Engineer: The target is a nonstructural protein from Microviridae sp.: MIFKIFSVYDQKAECYLPPFYLPNRNVAVRTFQDSVNNPSHAFNHHPGDYVLVELGEFDDNSASFDIYPALKSLGTAFEYITKEGQPHESQ
The starting binder is a nanobody: QVQLVESGGGLVQPGGRLRLSCAASGFTSRILGMQWYRQSPGTERELVAAIRWSTGKTDYGDSVKGRFTISRDNAKTTVYLEMNSLKPEDTATYYCSAQRGVKNYWGRGTQVTVSS

Folding the sequences together gives this model.
């Protein structure tokens, strides 16, 4: 099976959080969105600081990593906030 | 502060060769890699070649595989694009890009024209 490798870039710290492996991009987006909309999560508190990224692939048959020559940005936490996840309702 | 400067573009006959270079400067932290893109009028910018800085791993657009080669000089933060067997459809503005963090930084481009 080919897994996708993801991380979250912390723009303030200028570093990538520990990577994680999921079957596809849609699962990663859903997982990220759940964290972003959790009021106790750092991604909710500072949504401009965190960017979901895709780094490459992992083949569980060969234990091979295929890291992309250029990472793919899948968007900031801001892009995934829903009405229910918004911490402020000010107008 | 970040600057990318392309050079080596020009006019060449079909079947000819060119070598592009791109020097990057002003980065305060390690880059992830560098890339070449191209764009013809009325089209979207397309990836031509990429190289990952830490590993030297390369990738190429399907239309240039086997004809173009990307390489690097780590000491100067410089990449090259060796273009062989050039075709009229390779005519485009070629842009250098460097990636740091999640941001891409772009050069101004260099024109390559392949014409008889």
């Amino acid at each position: 099976m080919i897994f996708k490798i993801f991380s979250v870039y912390d723009q303030k710290a200028e570093c990538y959080l520990p990577p994680f492996y999921l079957p596809n991009r849609n699962v990663a987006v859903r997982t990220f969105q759940d964290s972003v909309n959790n009021p106790s999560h750092a991604f909710n508190h500072h949504p401009g600081d965190y960017v979901l990224v895709e780094l490459g692939e992992f083949d569980d048959n060969s234990a091979s990593f295929d890291i992309y020559p250029a990472l793919k940005s899948l968007g900031t936490a801001f892009e995934y906030i829903t009405k229910e996840g918004q911490p402020h309702e000010s107008q | 502060q970040v600057q990318l400067v392309e050079s080596g573009g020009g006019l060449v006959q079909p079947g000819g060769r060119l070598r592009l270079s791109c020097a990057a400067s002003g980065f305060t932290s390690r880059i992830l890699g560098m890339q070449w893109y191209r764009q013809s009028p009325g089209t979207e910018r397309e990836l031509v070649a990429a190289i990952r800085w830490s590993t030297g791993k390369t990738d190429y657009g399907d239309s240039v595989k086997g004809r173009f080669t990307i390489s690097r000089d780590n000491a100067k933060t410089t990449v090259y694009l060796e273009m062989n067997s050039l075709k009229p459809e390779d005519t485009a503005t070629y842009y250098c890009s460097a990636q740091r963090g999640v941001k891409n930084y772009w050069g101004r481009g260099t024109q390559v024209t392949v014409s008889s």
How does it sit on the target?

Analyst: It covers a target loop, Y68 to L71, and the nearby strands. CDR1 touches target L71, CDR2 gathers around P69, and CDR3 spans from A70 and L71 to Y9, Y16 and V51. Numbering is sequential along each chain, with no antibody scheme. Every structure and binding outcome here is a prediction from a modelled interface, not a measurement.

Engineer: In CDR1, L32 rests against target L71. What does L32V do to the interaction?

Analyst: It is predicted to tighten it. Valine still reaches L71, while binder R100 gains a salt bridge to target E14 and binder Q99 leaves target A70. The benefit may come from that resettling. This becomes the parent sequence.

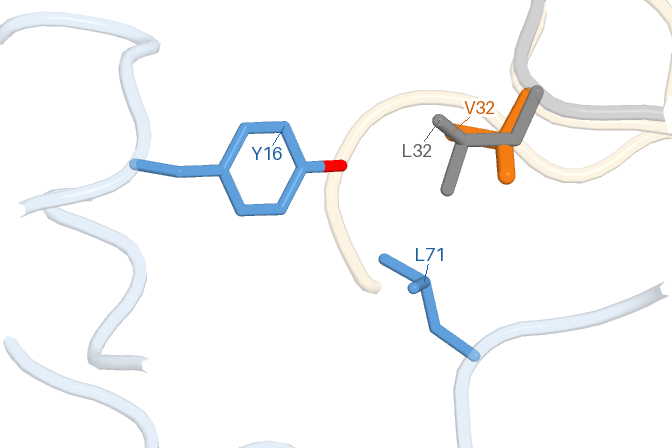
L32V beside target Y16 and L71, with the old side chain gray, the new one orange and target residues blue. In every panel, a dashed line is a polar contact in that particular model; the text follows the consensus of the predictions, so the two can differ.

Engineer: V32 and CDR3's Q99 touch target L71, Q99 also hydrogen-bonding to its backbone. CDR2's R52 bonds to target Y68's backbone and touches P69. Do V32L, R52L and Q99Y reduce affinity?

Analyst: Yes, predicted affinity falls sharply, and no reliable pose emerges. Removing two hydrogen-bonding side chains may be responsible, but the substitutions cannot be separated.

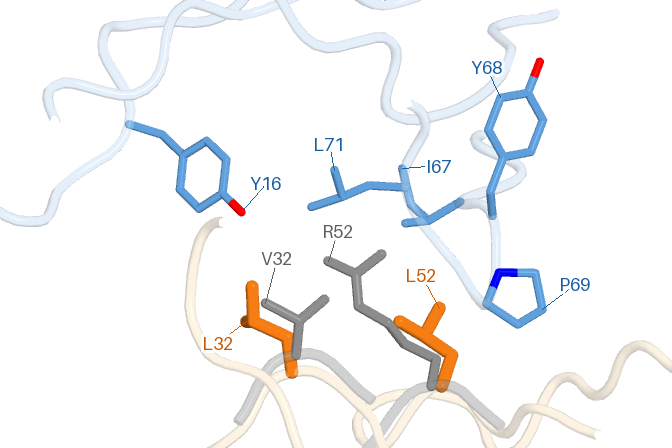
R52L and V32L with target Y68, P69 and L71.

Engineer: V102 in CDR3 lies against target Y9 and V51. Relative to the parent sequence, is V102I tighter or looser?

Analyst: Looser, as modelled. Isoleucine keeps both contacts and adds target Q11, but the salt bridge from R100 to target E14 disappears. The extra bulk may nudge CDR3 out of place.

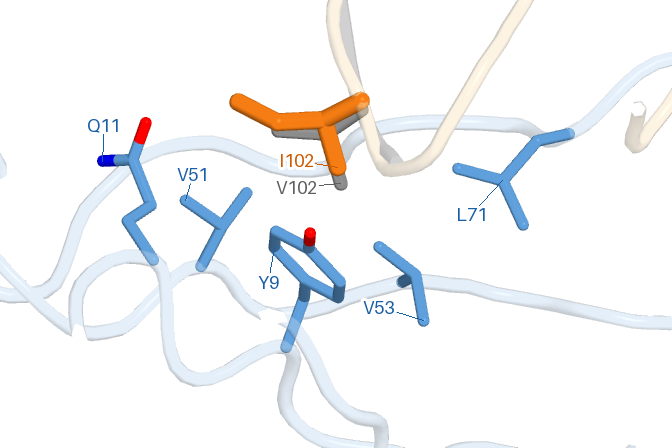
V102I with target Y9, Q11 and V51.

Engineer: G33 in CDR1 grazes target P69, and V102 meets target Y9 and V51. What do G33S and V102A do?

Analyst: They tighten the predicted interaction. Serine hydrogen-bonds to the backbone of P69 and touches target A70, while alanine keeps both of valine's partners. The new bond, an easier fit at 102, or both could explain it. Both substitutions join the parent sequence.

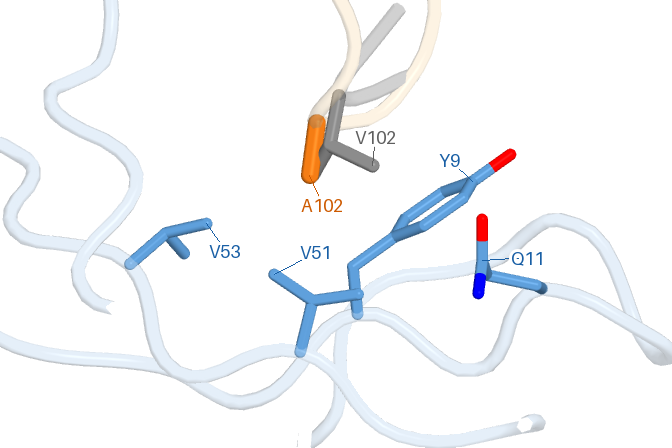
V102A with target Y9 and V51.

Engineer: R52 holds target Y68's backbone and touches P69, which CDR2's T58 only brushes. Do R52K and T58G reduce affinity?

Analyst: Yes, computed affinity drops. Lysine lies against target I67 and P69 without the backbone bond, glycine stays marginal, and binder V32 loses target L71. Positive charge alone may not replace arginine's hydrogen-bonding geometry, though glycine could also make CDR2 more flexible.

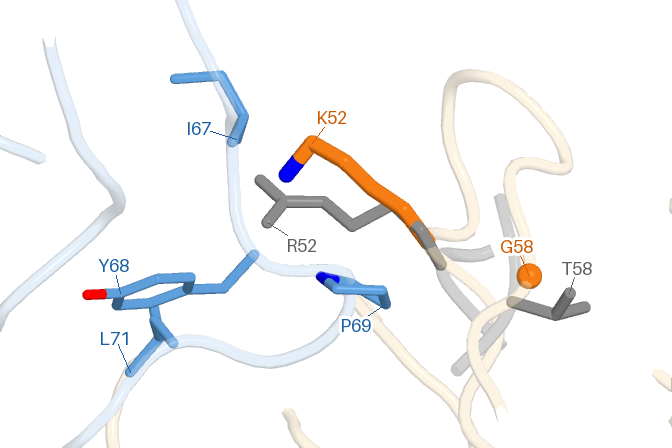
R52K and T58G with target I67, Y68 and P69.

Engineer: Q35, at the end of CDR1, touches target A70. Is the Q35R variant tighter or looser?

Analyst: Much looser, by prediction. Arginine still touches A70, so the contacts don't explain it. A longer, charged side chain may be hard to accommodate beside this small nonpolar residue.

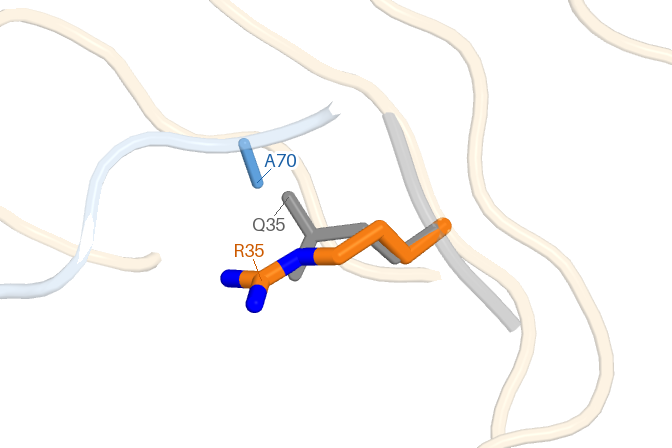
Q35R with target A70.

Engineer: V32 contacts target L71, while A50 and I51 in CDR2 skim target P69. Say what V32I, A50S and I51P do.

Analyst: They are expected to loosen the interaction greatly, and the binder has no dependable placement. Proline lacks a backbone hydrogen-bond donor and may distort the strand leading into CDR2, though its effect isn't isolated.

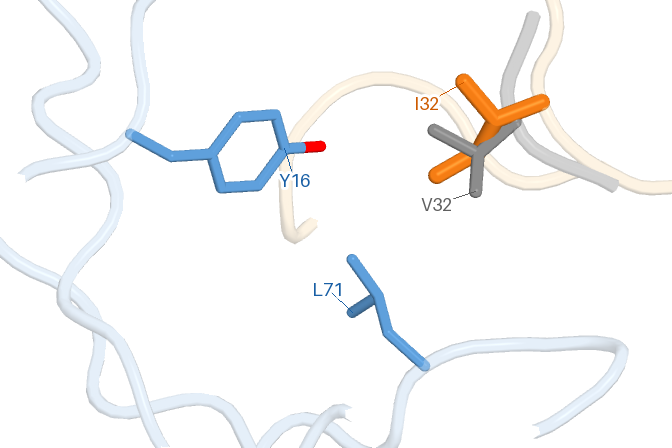
V32I with target Y16 and L71.

Engineer: CDR1's R30 grips target E14 through packing, a salt bridge and a backbone bond. R52 and Q99 bond to the target backbone at Y68 and L71. Do R30A, R52Q and Q99M reduce affinity?

Analyst: Yes, the predicted loss is large. Alanine lets go of E14, as does binder R100, and binder S33 leaves target A70. Q52 and M99 touch target P69 and L71 without hydrogen bonds. Added packing on P69 from binder A50 and K57 apparently cannot replace the polar links.

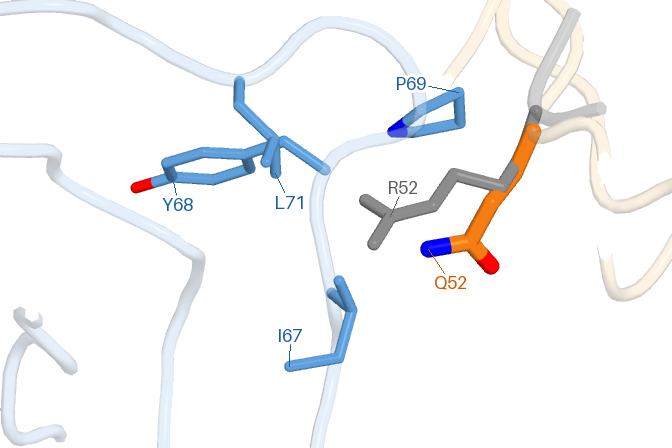
R52Q with target Y68 and P69.

Engineer: With R30 on target E14, R52 on Y68 and P69, and A102 on Y9 and V51, is the R30Y, R52L, A102I variant tighter or looser?

Analyst: Far looser in the prediction, with no trustworthy pose to inspect. It plausibly combines the costs of lost polar contacts and crowding at 102.

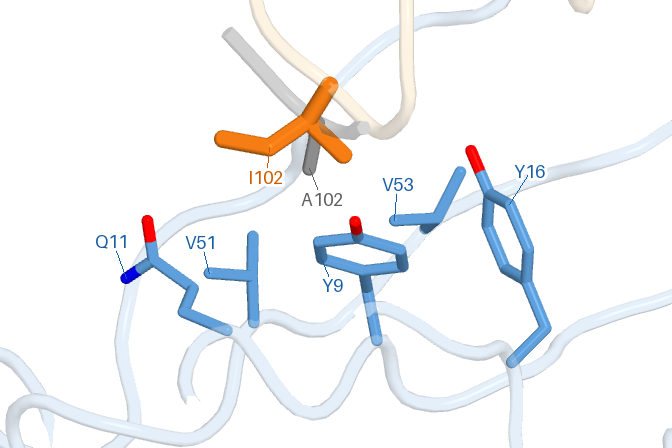
A102I with target Y9, Q11 and V51.

Engineer: T58 hardly reaches target P69, and A102 sits on target Y9 and V51. What do T58D and A102M do?

Analyst: They loosen the modelled interaction. Aspartate remains peripheral, and methionine adds target V53 and S73. However, binder Q35, K57 and D59 lose contacts with target A70, I67 and P69, respectively. A larger residue against the strands may lever the binder away from the loop.

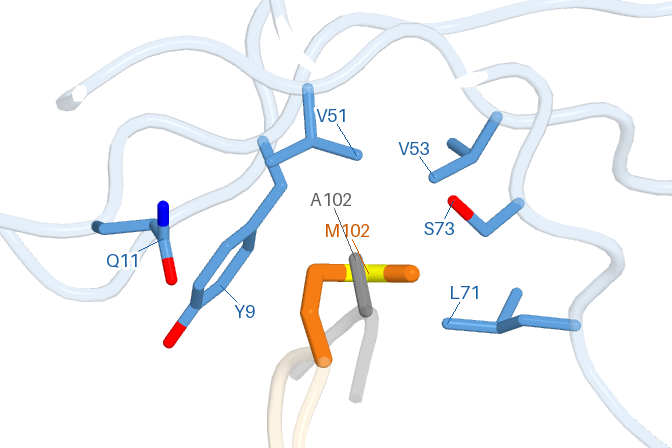
A102M with target Y9, V51, V53 and S73.

Engineer: R52 bonds to target Y68's backbone. K57, also in CDR2, forms a salt bridge with target D66 and bonds to I67's backbone. Do R52Y and K57E reduce affinity?

Analyst: Yes, steeply, as computed. Tyrosine merely touches target P69, and glutamate has no lasting partner, perhaps because D66 repels it. Binder V32, S33 and R100 also lose target L71, A70 and E14.

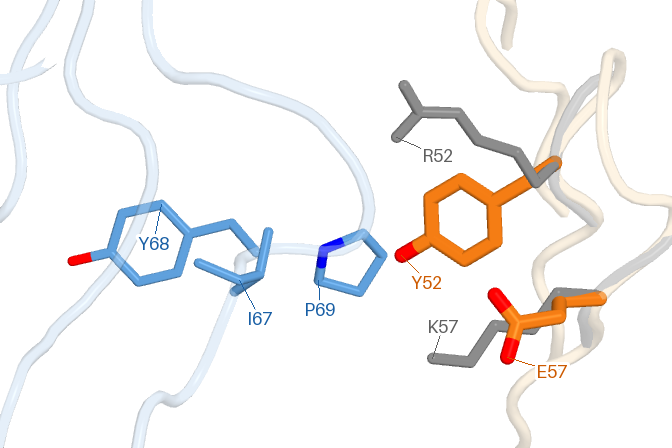
R52Y and K57E with target I67, Y68 and P69, the old binder overlaid on the new pose.

Engineer: V32 touches target L71, I51 brushes target P69, and R52 engages target Y68 and P69. Is the V32I, I51V, R52E variant tighter or looser?

Analyst: It is predicted to be looser. Binder positions 32 and 51 keep their contacts, and Q99 gains target A70. Glutamate stays on P69 but cannot donate a hydrogen bond to Y68's backbone, which is a likely cost.

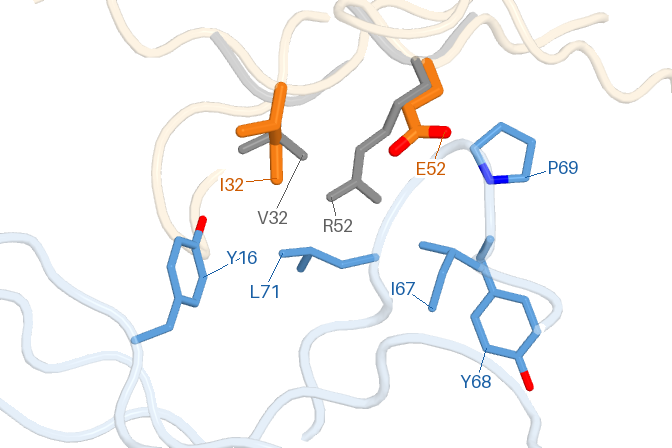
R52E and V32I with target Y68, P69 and L71.

Engineer: V32 rests on target L71, T58 grazes target P69, and R100 pairs with target E14. What do V32Y, T58K and R100Q do?

Analyst: They tighten the computed interaction. Tyrosine keeps L71 and hydrogen-bonds to target Y68's backbone, while binder R52 shifts its bond from Y68 to I67. K58 and Q100 make no stable contact, binder R30 loses its salt bridge to E14, and S33 leaves target A70. A fuller grip on the target backbone may outweigh those losses, though no substitution earns credit alone. All three enter the parent sequence.

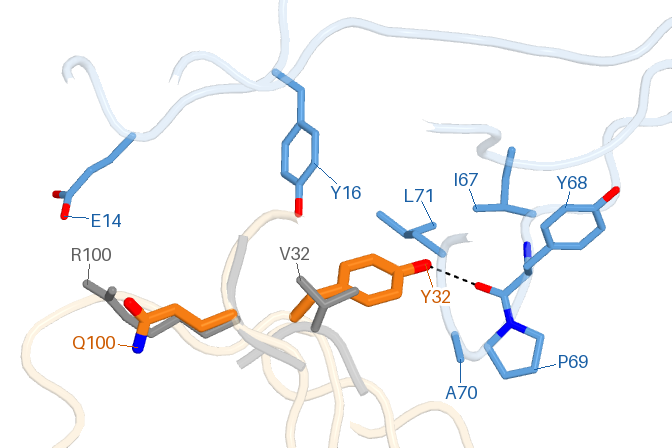
V32Y and R100Q with target E14, I67, Y68 and L71.

Engineer: S29 in CDR1 hydrogen-bonds to target E14, and D59 in CDR2 lies against target P69. Do S29G and D59T reduce affinity?

Analyst: Yes, they are expected to. Glycine scarcely meets E14, threonine keeps P69, and binder R52 loses its bond to target I67. Binder Y32 and Q99 gain packing on target A70, seemingly too little to offset the missing bonds.

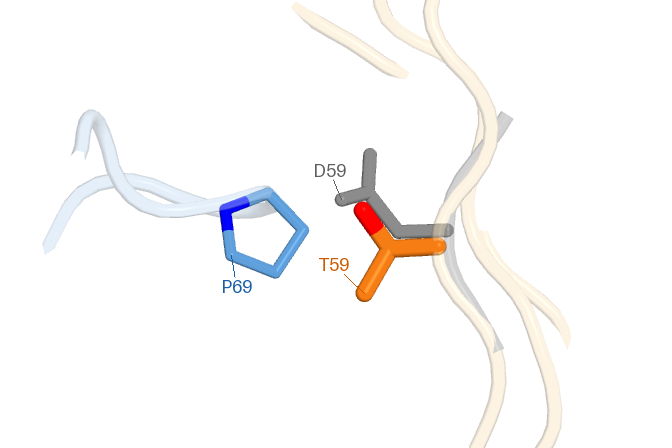
D59T with target P69.

Engineer: Y32 bonds to target Y68 and touches L71, while D59 meets target P69. Is the Y32M, D59F variant tighter or looser?

Analyst: Much looser, as modelled. Methionine keeps only L71, phenylalanine stays on P69, and binder R52 returns from target I67 to Y68. Losing tyrosine's hydroxyl may undo the shared hold on the backbone, and bulk at 59 could add to the cost.

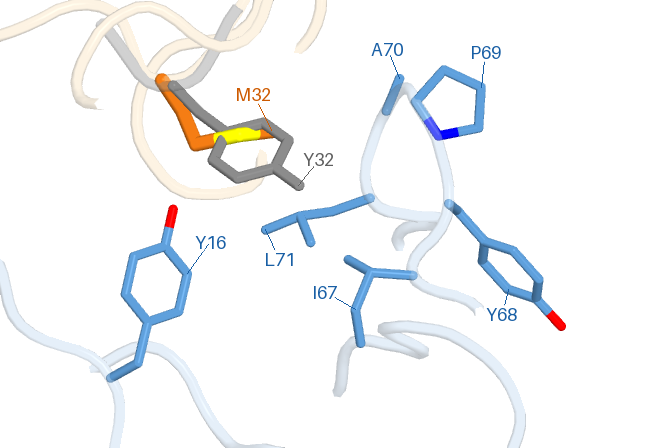
Y32M with target I67, Y68 and L71.

Engineer: G101 in CDR3 hydrogen-bonds through its backbone to target Y16. Say what G101T does.

Analyst: It greatly loosens the predicted interaction. The bond survives, threonine touches target Y9, and binder Q99 gains target A70, but A102 comes off target Y9 and V51. A side chain here probably alters how CDR3 seats against the strands.

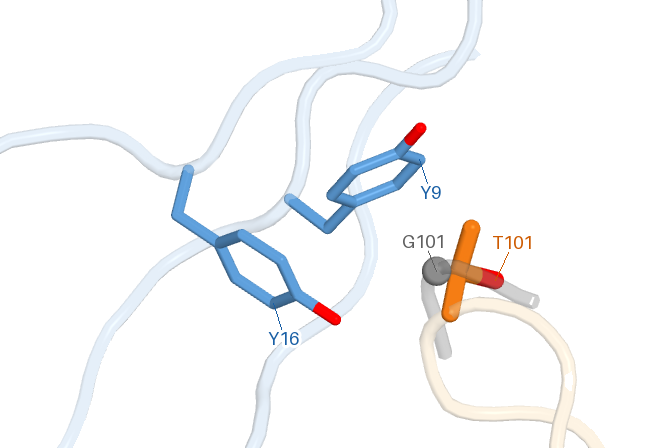
G101T with target Y9 and Y16.

Engineer: Y32 and Q99 both touch target L71 and bond to the target backbone at Y68 and L71, respectively. Do Y32M and Q99L reduce affinity?

Analyst: Yes, predicted affinity falls a long way, and the pose is unresolved. Neither replacement can make those side-chain hydrogen bonds, suggesting that nonpolar contact alone is insufficient here.

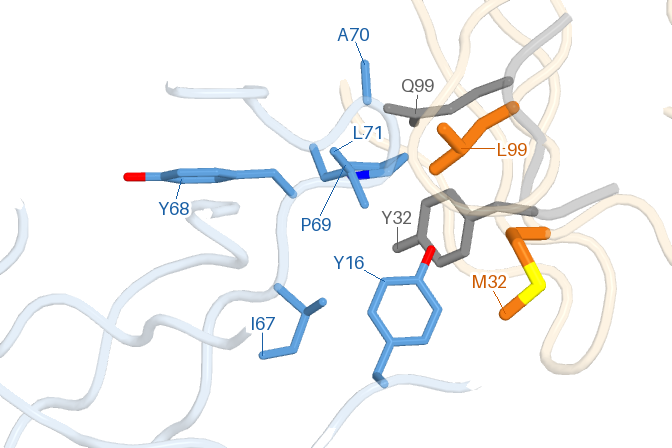
Y32M and Q99L with target Y68 and L71.

Engineer: A50 skims target P69, Q99 holds target L71, and A102 contacts target Y9 and V51. Is the A50M, Q99V, A102G variant tighter or looser?

Analyst: Far looser by computation, with no convincing placement. Valine forfeits glutamine's bond, glycine removes a packing methyl group, and methionine may crowd the loop. Any of these could contribute.

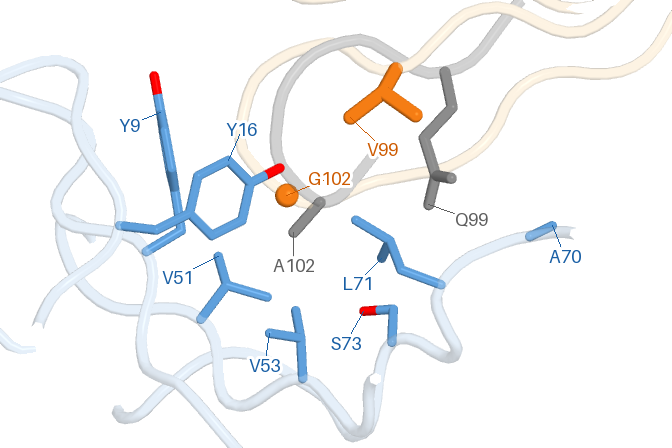
A102G and Q99V with target Y9, V51 and L71.

Engineer: G101 has its backbone bond to target Y16. What does G101S do to the interaction?

Analyst: It is predicted to loosen it greatly. Serine touches and hydrogen-bonds to target Y9, but the Y16 bond is gone. Together with threonine's result, this suggests that the position needs glycine's small size or backbone freedom.

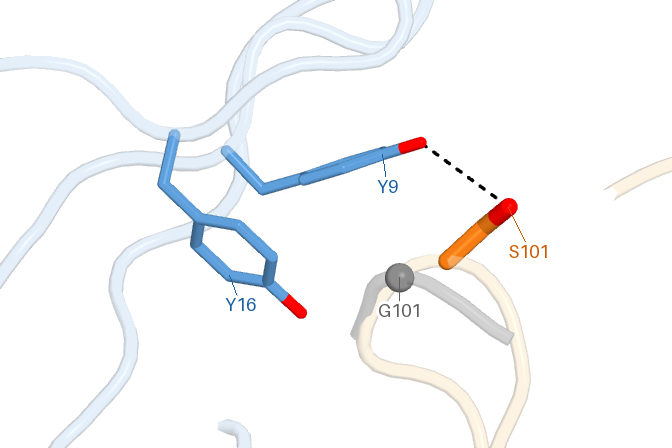
G101S with target Y9 and Y16.

Engineer: Which design comes out best overall?

Analyst: The one carrying L32Y, G33S, T58K, R100Q and V102A relative to the start: QVQLVESGGGLVQPGGRLRLSCAASGFTSRIYSMQWYRQSPGTERELVAAIRWSTGKKDYGDSVKGRFTISRDNAKTTVYLEMNSLKPEDTATYYCSAQQGAKNYWGRGTQVTVSS
It is predicted to bind far better than the starting design, with moderate confidence in the modelled interface.

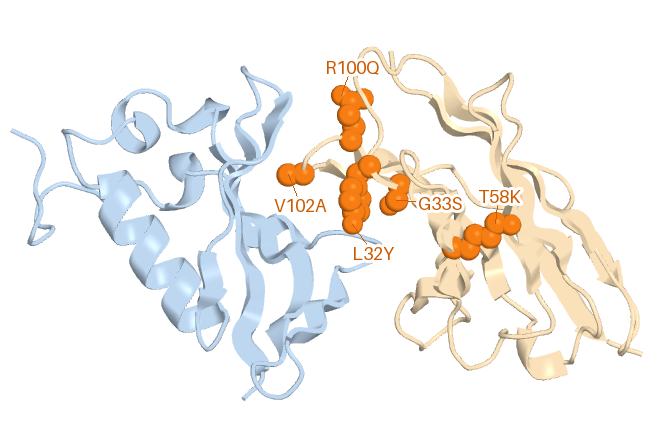
The final complex, with the target pale blue, the binder pale orange and side chains that differ from the start as orange spheres.

Engineer: What does this target want from a binder?

Analyst: The predictions favor side chains that hydrogen-bond to the target backbone from I67 to L71: arginine at binder position 52, tyrosine at 32, serine at 33 and glutamine at 99. Packing surrounds those bonds, with Y32 and Q99 on target L71, Q35 on target A70, and D59 and framework L47 on target P69.

Against the strands, they favor small residues: glycine at 101, bonding to target Y16, and alanine at 102, on target Y9 and V51. Binder S29 supplies a hydrogen bond to target E14, whereas salt bridges to E14 appear dispensable.

Single substitutions argue against serine or threonine at 101, isoleucine at 102 and arginine at 35. Every variant replacing R52 or Q99 is also predicted to bind more weakly, although each carries other changes. Overall, the predictions favor keeping the bonds to the target backbone over trading them for more nonpolar bulk.